# Designing a minibinder for a GNAT family acetyltransferase from Bacillota

Target sequence: MKAYLEDTMRYTREETLPEGMVLATQFLCIRKSDNRLVGMIQVRHYLNDFLRTFGGHIGYSVRPSERRKGYASWMLKNVQPYCKSLGLSEILVCCLDTNEGSRRTILKNGGRFDGTAYRADENKTLERYWFTL

Starting binder: ELYLVALFFPFSDSAISSSQKKSAKKFLKKLLKKRKKEGKKDSRLTLDDVFELLIKILNKLKKKGVDKPVISSLLSFVLFYLLNLINP

Predicted starting complex, target first:
Amino acid sequence: MKAYLEDTMRYTREETLPEGMVLATQFLCIRKSDNRLVGMIQVRHYLNDFLRTFGGHIGYSVRPSERRKGYASWMLKNVQPYCKSLGLSEILVCCLDTNEGSRRTILKNGGRFDGTAYRADENKTLERYWFTL
Amino acid sequence: ELYLVALFFPFSDSAISSSQKKSAKKFLKKLLKKRKKEGKKDSRLTLDDVFELLIKILNKLKKKGVDKPVISSLLSFVLFYLLNLINP
Repeated sequence: MKAYLEDTMRYTREETLPEGMVLATQFLCIRKSDNRLVGMIQVRHYLNDFLRTFGGHIGYSVRPSERRKGYASWMLKNVQPYCKSLGLSEILVCCLDTNEGSRRTILKNGGRFDGTAYRADENKTLERYWFTL
Repeated sequence: ELYLVALFFPFSDSAISSSQKKSAKKFLKKLLKKRKKEGKKDSRLTLDDVFELLIKILNKLKKKGVDKPVISSLLSFVLFYLLNLINP
């Protein structure tokens, strides 16, 4: 199943991407004991205008029933070597100002606050954090 | 105890329309409802279950003639939606 998905999506990686798209790697986080999907973390390889302002290099989520178990921190820590392998010396990670869980995860892992950005089309405020790799 | 599985799905905020997102969510919900009828539980969603769902969505979008980069973005969107939709 994984190979079928990768083979089908290979053209996306090798072709010129449409305007507004960036190369990214989607990681699924699996617990070995029960083979359960507990979370995911996406690494955007570079920033376009939207990502530099709002989205950052990292988008992650933990399955609601699996939160508060350190999985977000684990994912954020464990993707950093991959980010280095892409040539990044720092990564931008954003969270909604209302998302206390993400803020705690970001700060616990050494994120340095860089201010906020208001996303008018969604009426949402993002907090912006930098990590030195 | 944990491990990561990498899939290459490019990111876009603007390459997929609100209509395409809505359609993909509706189809995912249909697939999850079918799983429930078959006695499968969302609390037991495994890596293989995720791949099976993604492949079904991929194949539907291919049949509709959706371009590969747009398919990739929709699969990424569906993954994040799936993760937040399913509660034990």

Every complex here is a computed model, and every binding outcome is a prediction, not a measurement.

## The binder's helix 2 and loops

What happens when the starting binder, our first template, receives D48E and F51M?

Prediction: Affinity rises, and this mutant becomes the template. In helix 2, Met51 keeps Phe51's contacts with target Met1, Lys2 and Leu5, while Glu48 largely loses Asp48's contact with Met1. Flexible methionine may fit this helical surface better, but neither substitution is tested alone.

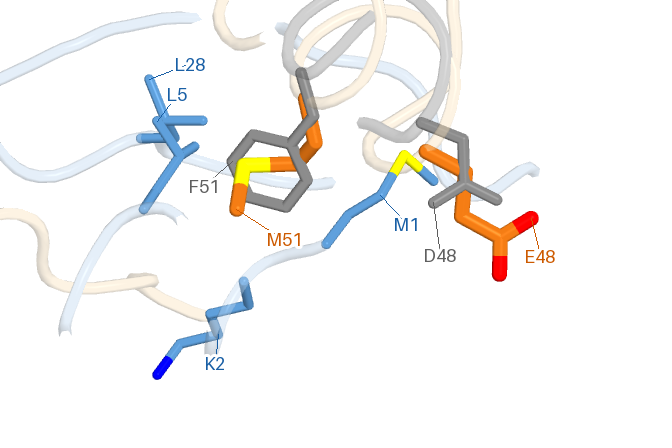
F51M and D48E near target Met1, Lys2 and Leu5, with old side chains gray, new ones orange and target residues blue. Only one of the repeated predictions is pictured each time, with dashes for its possible hydrogen bonds; only those that persist from model to model count as bonds in the text.

How does F9L fare together with K68M?

Prediction: The mutant scores about the same, so the template stays. In the loop after the binder's strand, Leu9 keeps target Gln26, loses Met9 and adds backbone hydrogen bonds to Ala24 and Gln42. In helix 3, Met68 keeps target Tyr11 but also loses Met9. These changes may offset each other.

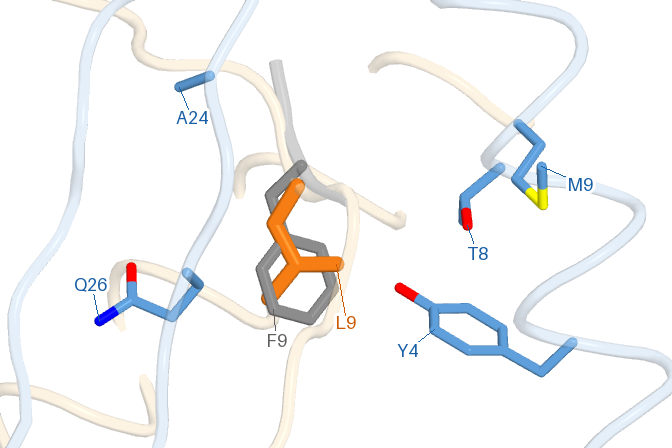
F9L with target Met9, Ala24 and Gln26.

What follows from pairing L45M with K62E?

Prediction: The pair is inferior by the score and is dropped. Loop position 45 keeps its backbone hydrogen bond to target Leu37, and position 62 in helix 2 only grazes the target with either charge. Binder Lys68 loses target Met9, but the contacts offer no clear explanation.

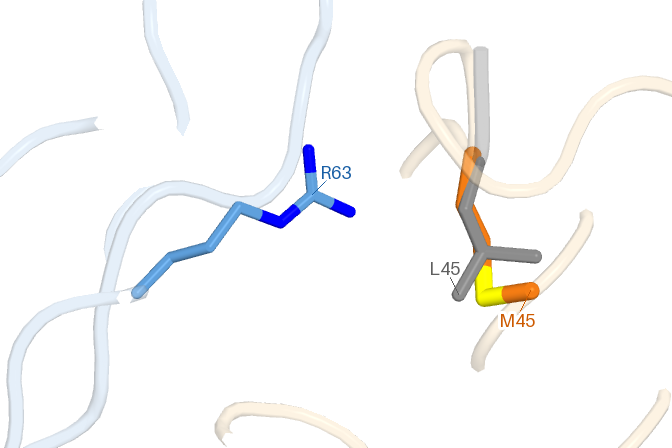
L45M with target Arg63.

## Binder positions 8 and 83

What do F8I and L83F do together?

Prediction: They are expected to make a weaker binder. Loop residue Ile8 loses most of Phe8's contact with target Thr25. In helix 3, Phe83 keeps Leu83's target neighbors (Leu37, Gly39, Met40, Ser61 and Arg63) and adds Val62, but binder Asn84 loses its hydrogen bond to target Arg67. The ring may crowd the site, though either substitution could be responsible.

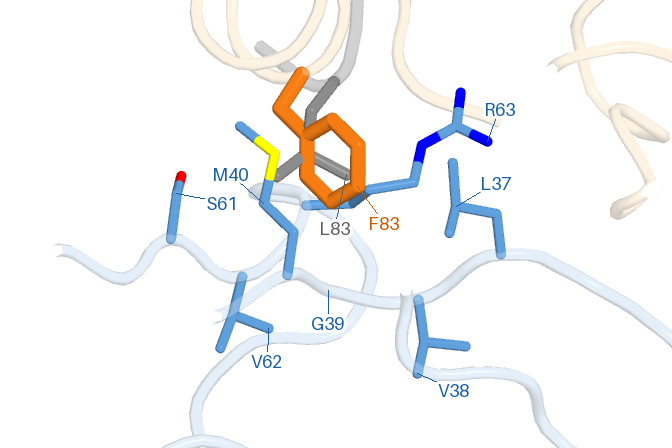
L83F among target Leu37, Met40, Ser61, Val62 and Arg63.

Does F8Y make a difference?

Prediction: Affinity is essentially unchanged, and the template stands. Tyr8 keeps target Thr25 and reaches Glu6 and Arg10, polar neighbors compatible with a hydroxyl. Meanwhile binder Met51 loses target Leu5, perhaps canceling any benefit.

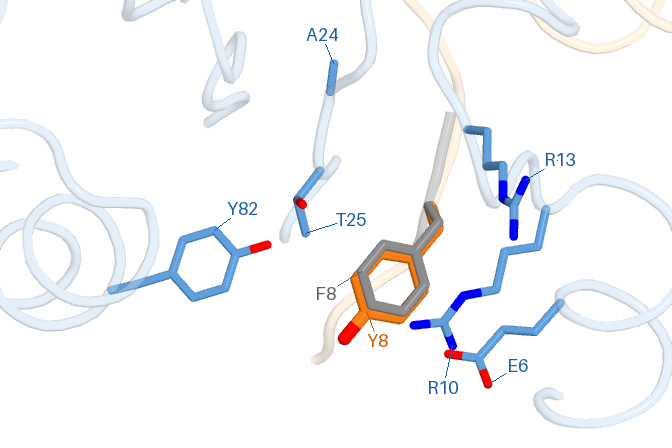
F8Y beside target Glu6, Arg10 and Thr25.

How does the complex respond to L83Y?

Prediction: The substitution strongly destabilizes it. Tyr83 donates or accepts a hydrogen bond at the backbone of target Leu37 but loses Gly39 and Ser61, and binder Asn84 again parts from target Arg67. The ring is probably too bulky for one new bond to compensate.

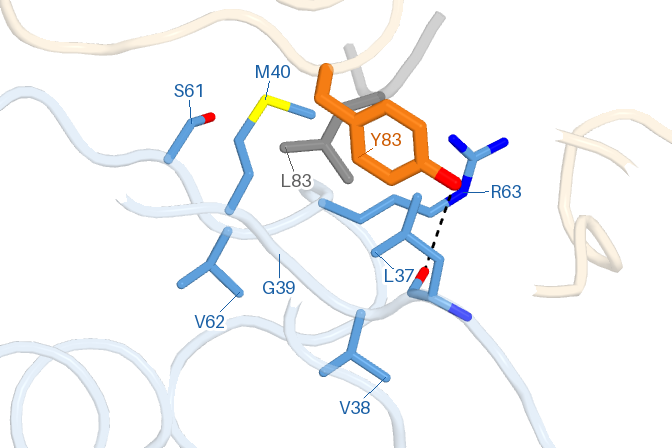
L83Y with target Leu37, Gly39, Met40 and Ser61.

What about L83D?

Prediction: This is a loss. Asp83 forms a salt bridge with target Arg63 and a hydrogen bond with Ser61, while giving up Leu37 and Gly39. Stripping water from a carboxylate beside target Met40 may cost more than those bonds return.

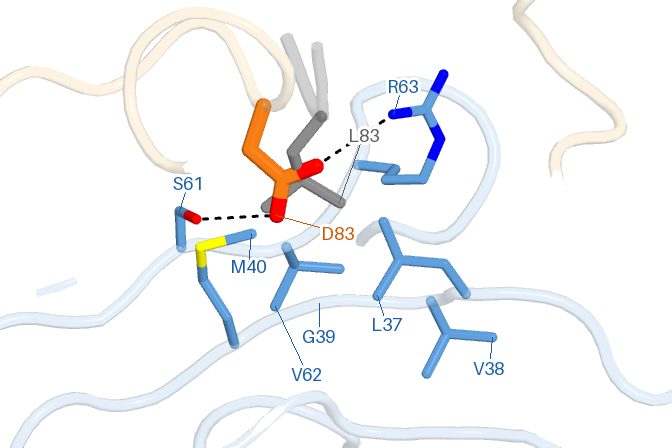
L83D near target Met40, Ser61 and Arg63.

## The binder's strand and loops

What does L7M do in the strand?

Prediction: The complex is about as stable as before, so Leu7 stays. Met7 preserves the backbone pairing with target Gln26, while its side chain shifts from Leu5 and Gln26 to Leu28. Either hydrophobic residue seems to serve.

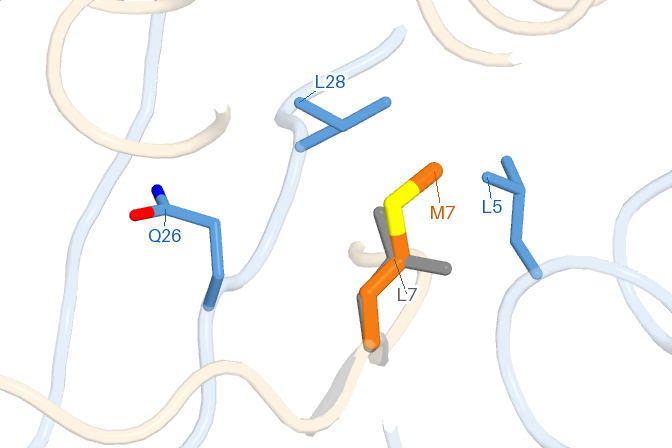
L7M with target Leu5, Gln26 and Leu28.

What is the effect of F9Q?

Prediction: Affinity falls. Phe9 rests against target Met9 and Gln26, whereas Gln9 only brushes its neighbors. A polar amide is probably a poor replacement for that nonpolar surface.

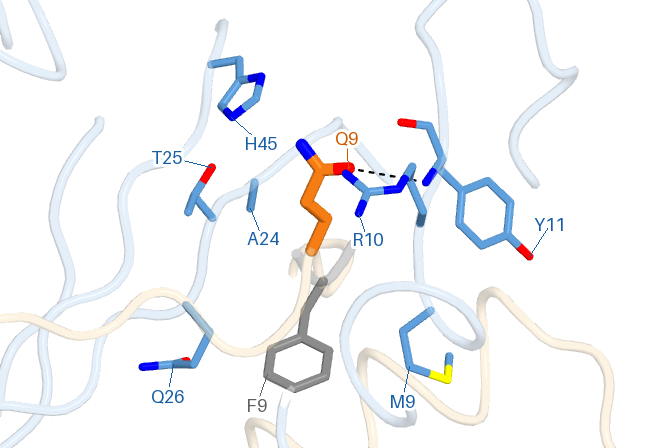
F9Q near target Met9, Ala24, Thr25 and Gln26.

How does L45I combined with L47E compare?

Prediction: It should be a weaker binder. The backbone hydrogen bonds from these positions to target Leu37 and Asn35 survive. However, Glu47, at the start of helix 2, puts a charge against hydrophobic target Ile30 where leucine lay. That mismatch is a plausible cause, although Ile45 may contribute.

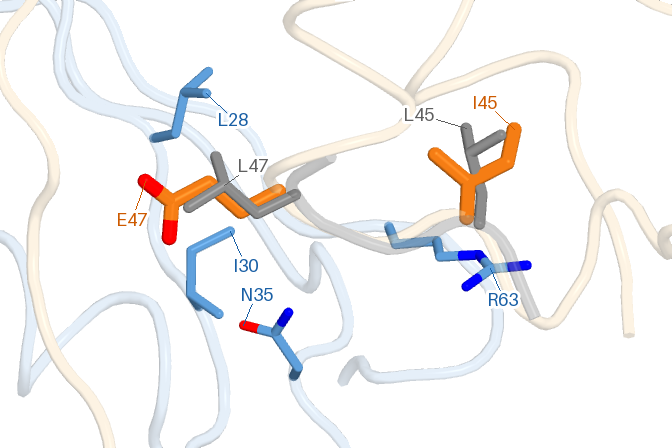
L45I and L47E with target Leu28, Ile30 and Asn35.

Does P88N at the binder's C-terminus matter?

Prediction: The score hardly moves, and the template is retained. Pro88's contact with target Ser65 gives way to a backbone hydrogen bond with Arg36. This chain end probably contributes little either way.

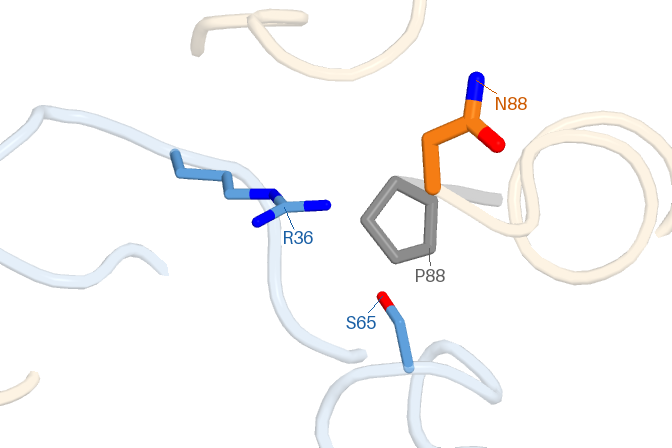
P88N with target Arg36 and Ser65.

## The binder's helix 3

What happens with L79F and N84F?

Prediction: Together they destabilize the complex. Phe79 meets the same target residues as Leu79: Gln26, Leu28 and Met40. Phe84 touches target Ser61 and Pro64 but cannot make Asn84's hydrogen bonds to Ser61 and Arg67, and binder Phe80 loses target Met40. Lost polar bonds, added bulk or both could explain the result.

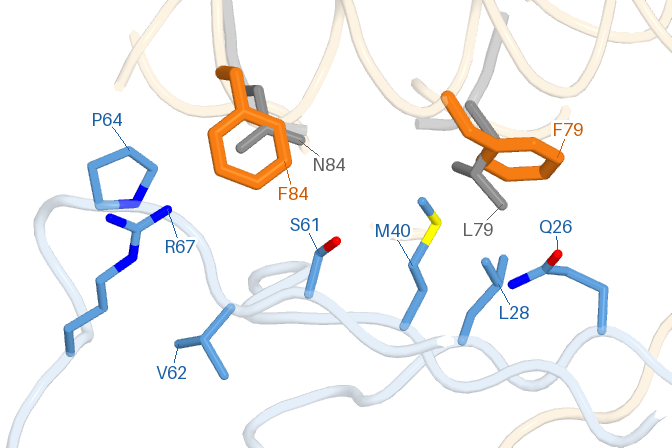
L79F and N84F with target Leu28, Met40, Ser61, Pro64 and Arg67.

How does L83E perform?

Prediction: It is inferior to the template by the score. Glu83 makes hydrogen bonds to target Ser61 and the Arg63 backbone but loses Leu37 and Gly39. As with aspartate, a charge seems ill suited to this partly nonpolar site.

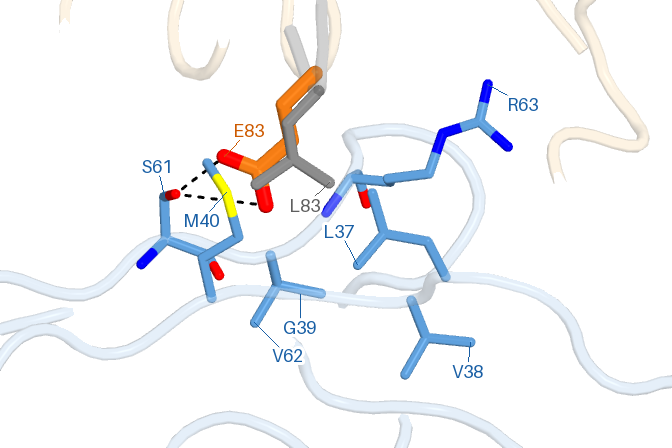
L83E beside target Met40, Ser61 and Arg63.

And L83V?

Prediction: Affinity rises, making this mutant the new template. Val83 keeps target Met40, Ser61 and Arg63 and adds a backbone hydrogen bond to Arg63. Like the acidic variants, it loses Leu37 and Gly39, so that loss alone cannot explain their results. The site appears to prefer a compact, nonpolar side chain.

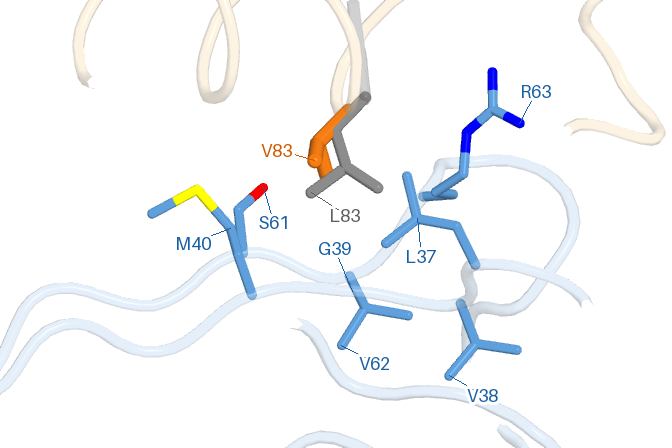
L83V among target Met40, Ser61 and Arg63.

## From the strand to the start of helix 3

What comes of L4D with I55L?

Prediction: The outcome is a loss. In the strand, Asp4 gains a salt bridge to target Lys2 and keeps Phe27, but abandons Leu4's contacts with Cys29 and Trp74. In helix 2, Leu55 retains target Tyr4 while losing Met1 and Leu5. Both changes reduce hydrophobic contact, which probably outweighs the new bridge.

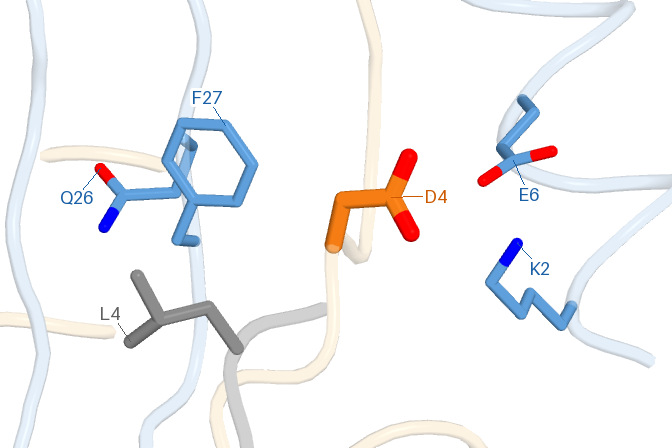
L4D near target Lys2 and Phe27, with the old binder overlaid on the new pose.

What does K68P do at the start of helix 3?

Prediction: Affinity holds roughly level, and Lys68 stays. Lysine touches target Met9 and Tyr11 and bonds to the Arg10 backbone, whereas proline only grazes Tyr11. Those contacts seem dispensable, or else proline's suitability for a helix's first turn compensates.

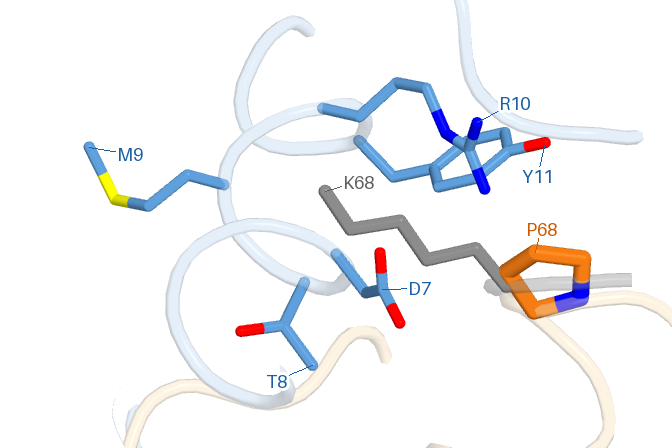
K68P beside target Met9, Arg10 and Tyr11.

How does F9L fare when paired with S72A?

Prediction: The mutant is superior by the score and becomes the template. Leu9 again keeps target Gln26, loses Met9 and forms a backbone hydrogen bond with Gln42. Position 72 has only faint target contact as either residue, though alanine may steady helix 3. Since F9L gives no predicted gain alongside K68M, and neither substitution here is tested alone, the credit belongs to the pair.

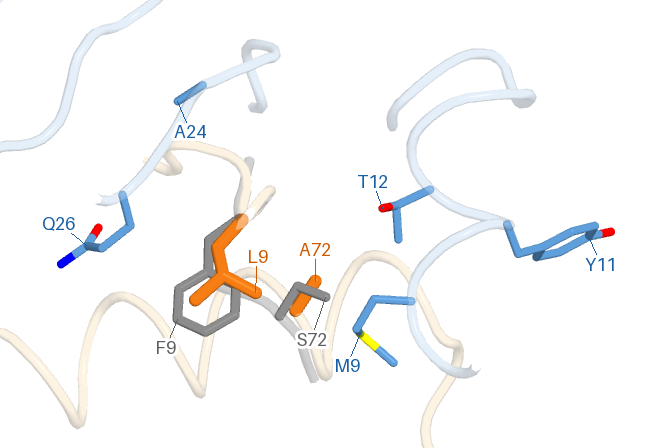
F9L and S72A with target Met9, Thr12 and Gln26.

What results from F11T with L47E?

Prediction: A weaker binder is expected, so the template stays. Loop residue Thr11 keeps the backbone bond to target Val22 and gains a hydrogen bond to Gln42, but loses Phe11's contacts with Arg44, Phe50 and Leu51. Glu47 again faces target Ile30 and now loses its backbone bond to Asn35. Either change could be costly.

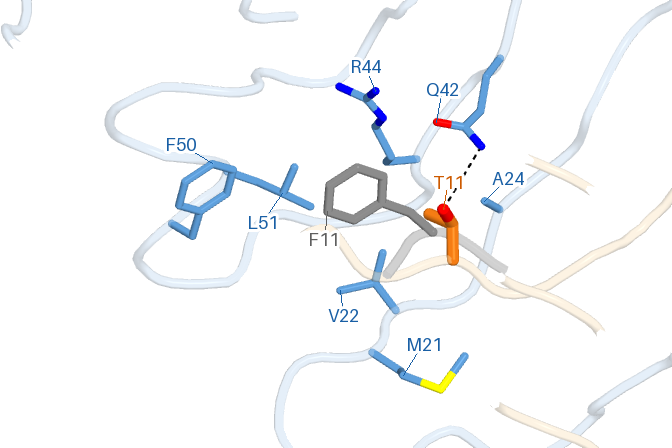
F11T with target Val22, Gln42, Arg44, Phe50 and Leu51.

## The whole interface

The best design carries F9L, D48E, F51M, S72A and L83V. It shows a large predicted gain over the starting binder, and its interface is modeled with confidence.

Final binder: ELYLVALFLPFSDSAISSSQKKSAKKFLKKLLKKRKKEGKKDSRLTLEDVMELLIKILNKLKKKGVDKPVIASLLSFVLFYLVNLINP

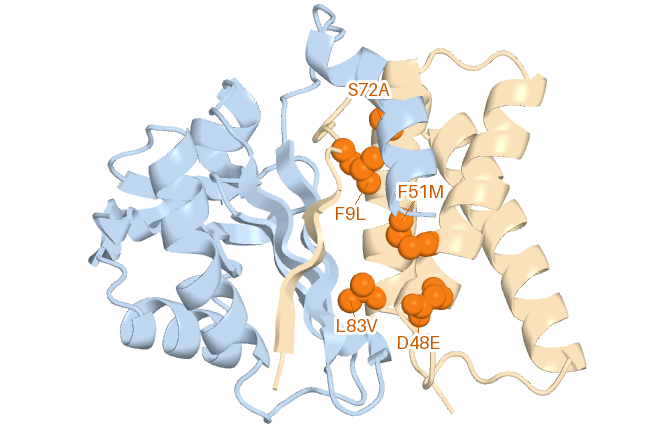
The final complex, with the target pale blue, the binder pale orange and the side chains that differ from the start as orange spheres.

The predictions favor a binder whose strand pairs with the target's: binder residues 3, 5 and 7 make backbone hydrogen bonds to target Ile30, Leu28 and Gln26. Hydrophobic side chains surround this pairing. Binder Leu4 covers target Phe27, Cys29 and Trp74, Leu47 lies against Ile30, and Met51 and Ile55 meet the target's N-terminal helix. In the binder's loop, the models favor a nonpolar residue at 9 and retaining Phe11 against target Phe50 and Leu51. The support for positions 4, 11, 47, 51 and 55 comes only from paired substitutions.

The clearest predicted preference is at binder position 83, where compact, nonpolar valine suits target Met40, Ser61 and Arg63. Beside it, the models keep polar Asn84 bonded to target Ser61. Binder positions 7, 68 and 88 tolerate the alternatives tried, and position 8 accepts phenylalanine or tyrosine. The predictions argue against aromatic rings or acids at 83, and against trading hydrophobic contact for a polar group, even one that adds a hydrogen bond or salt bridge.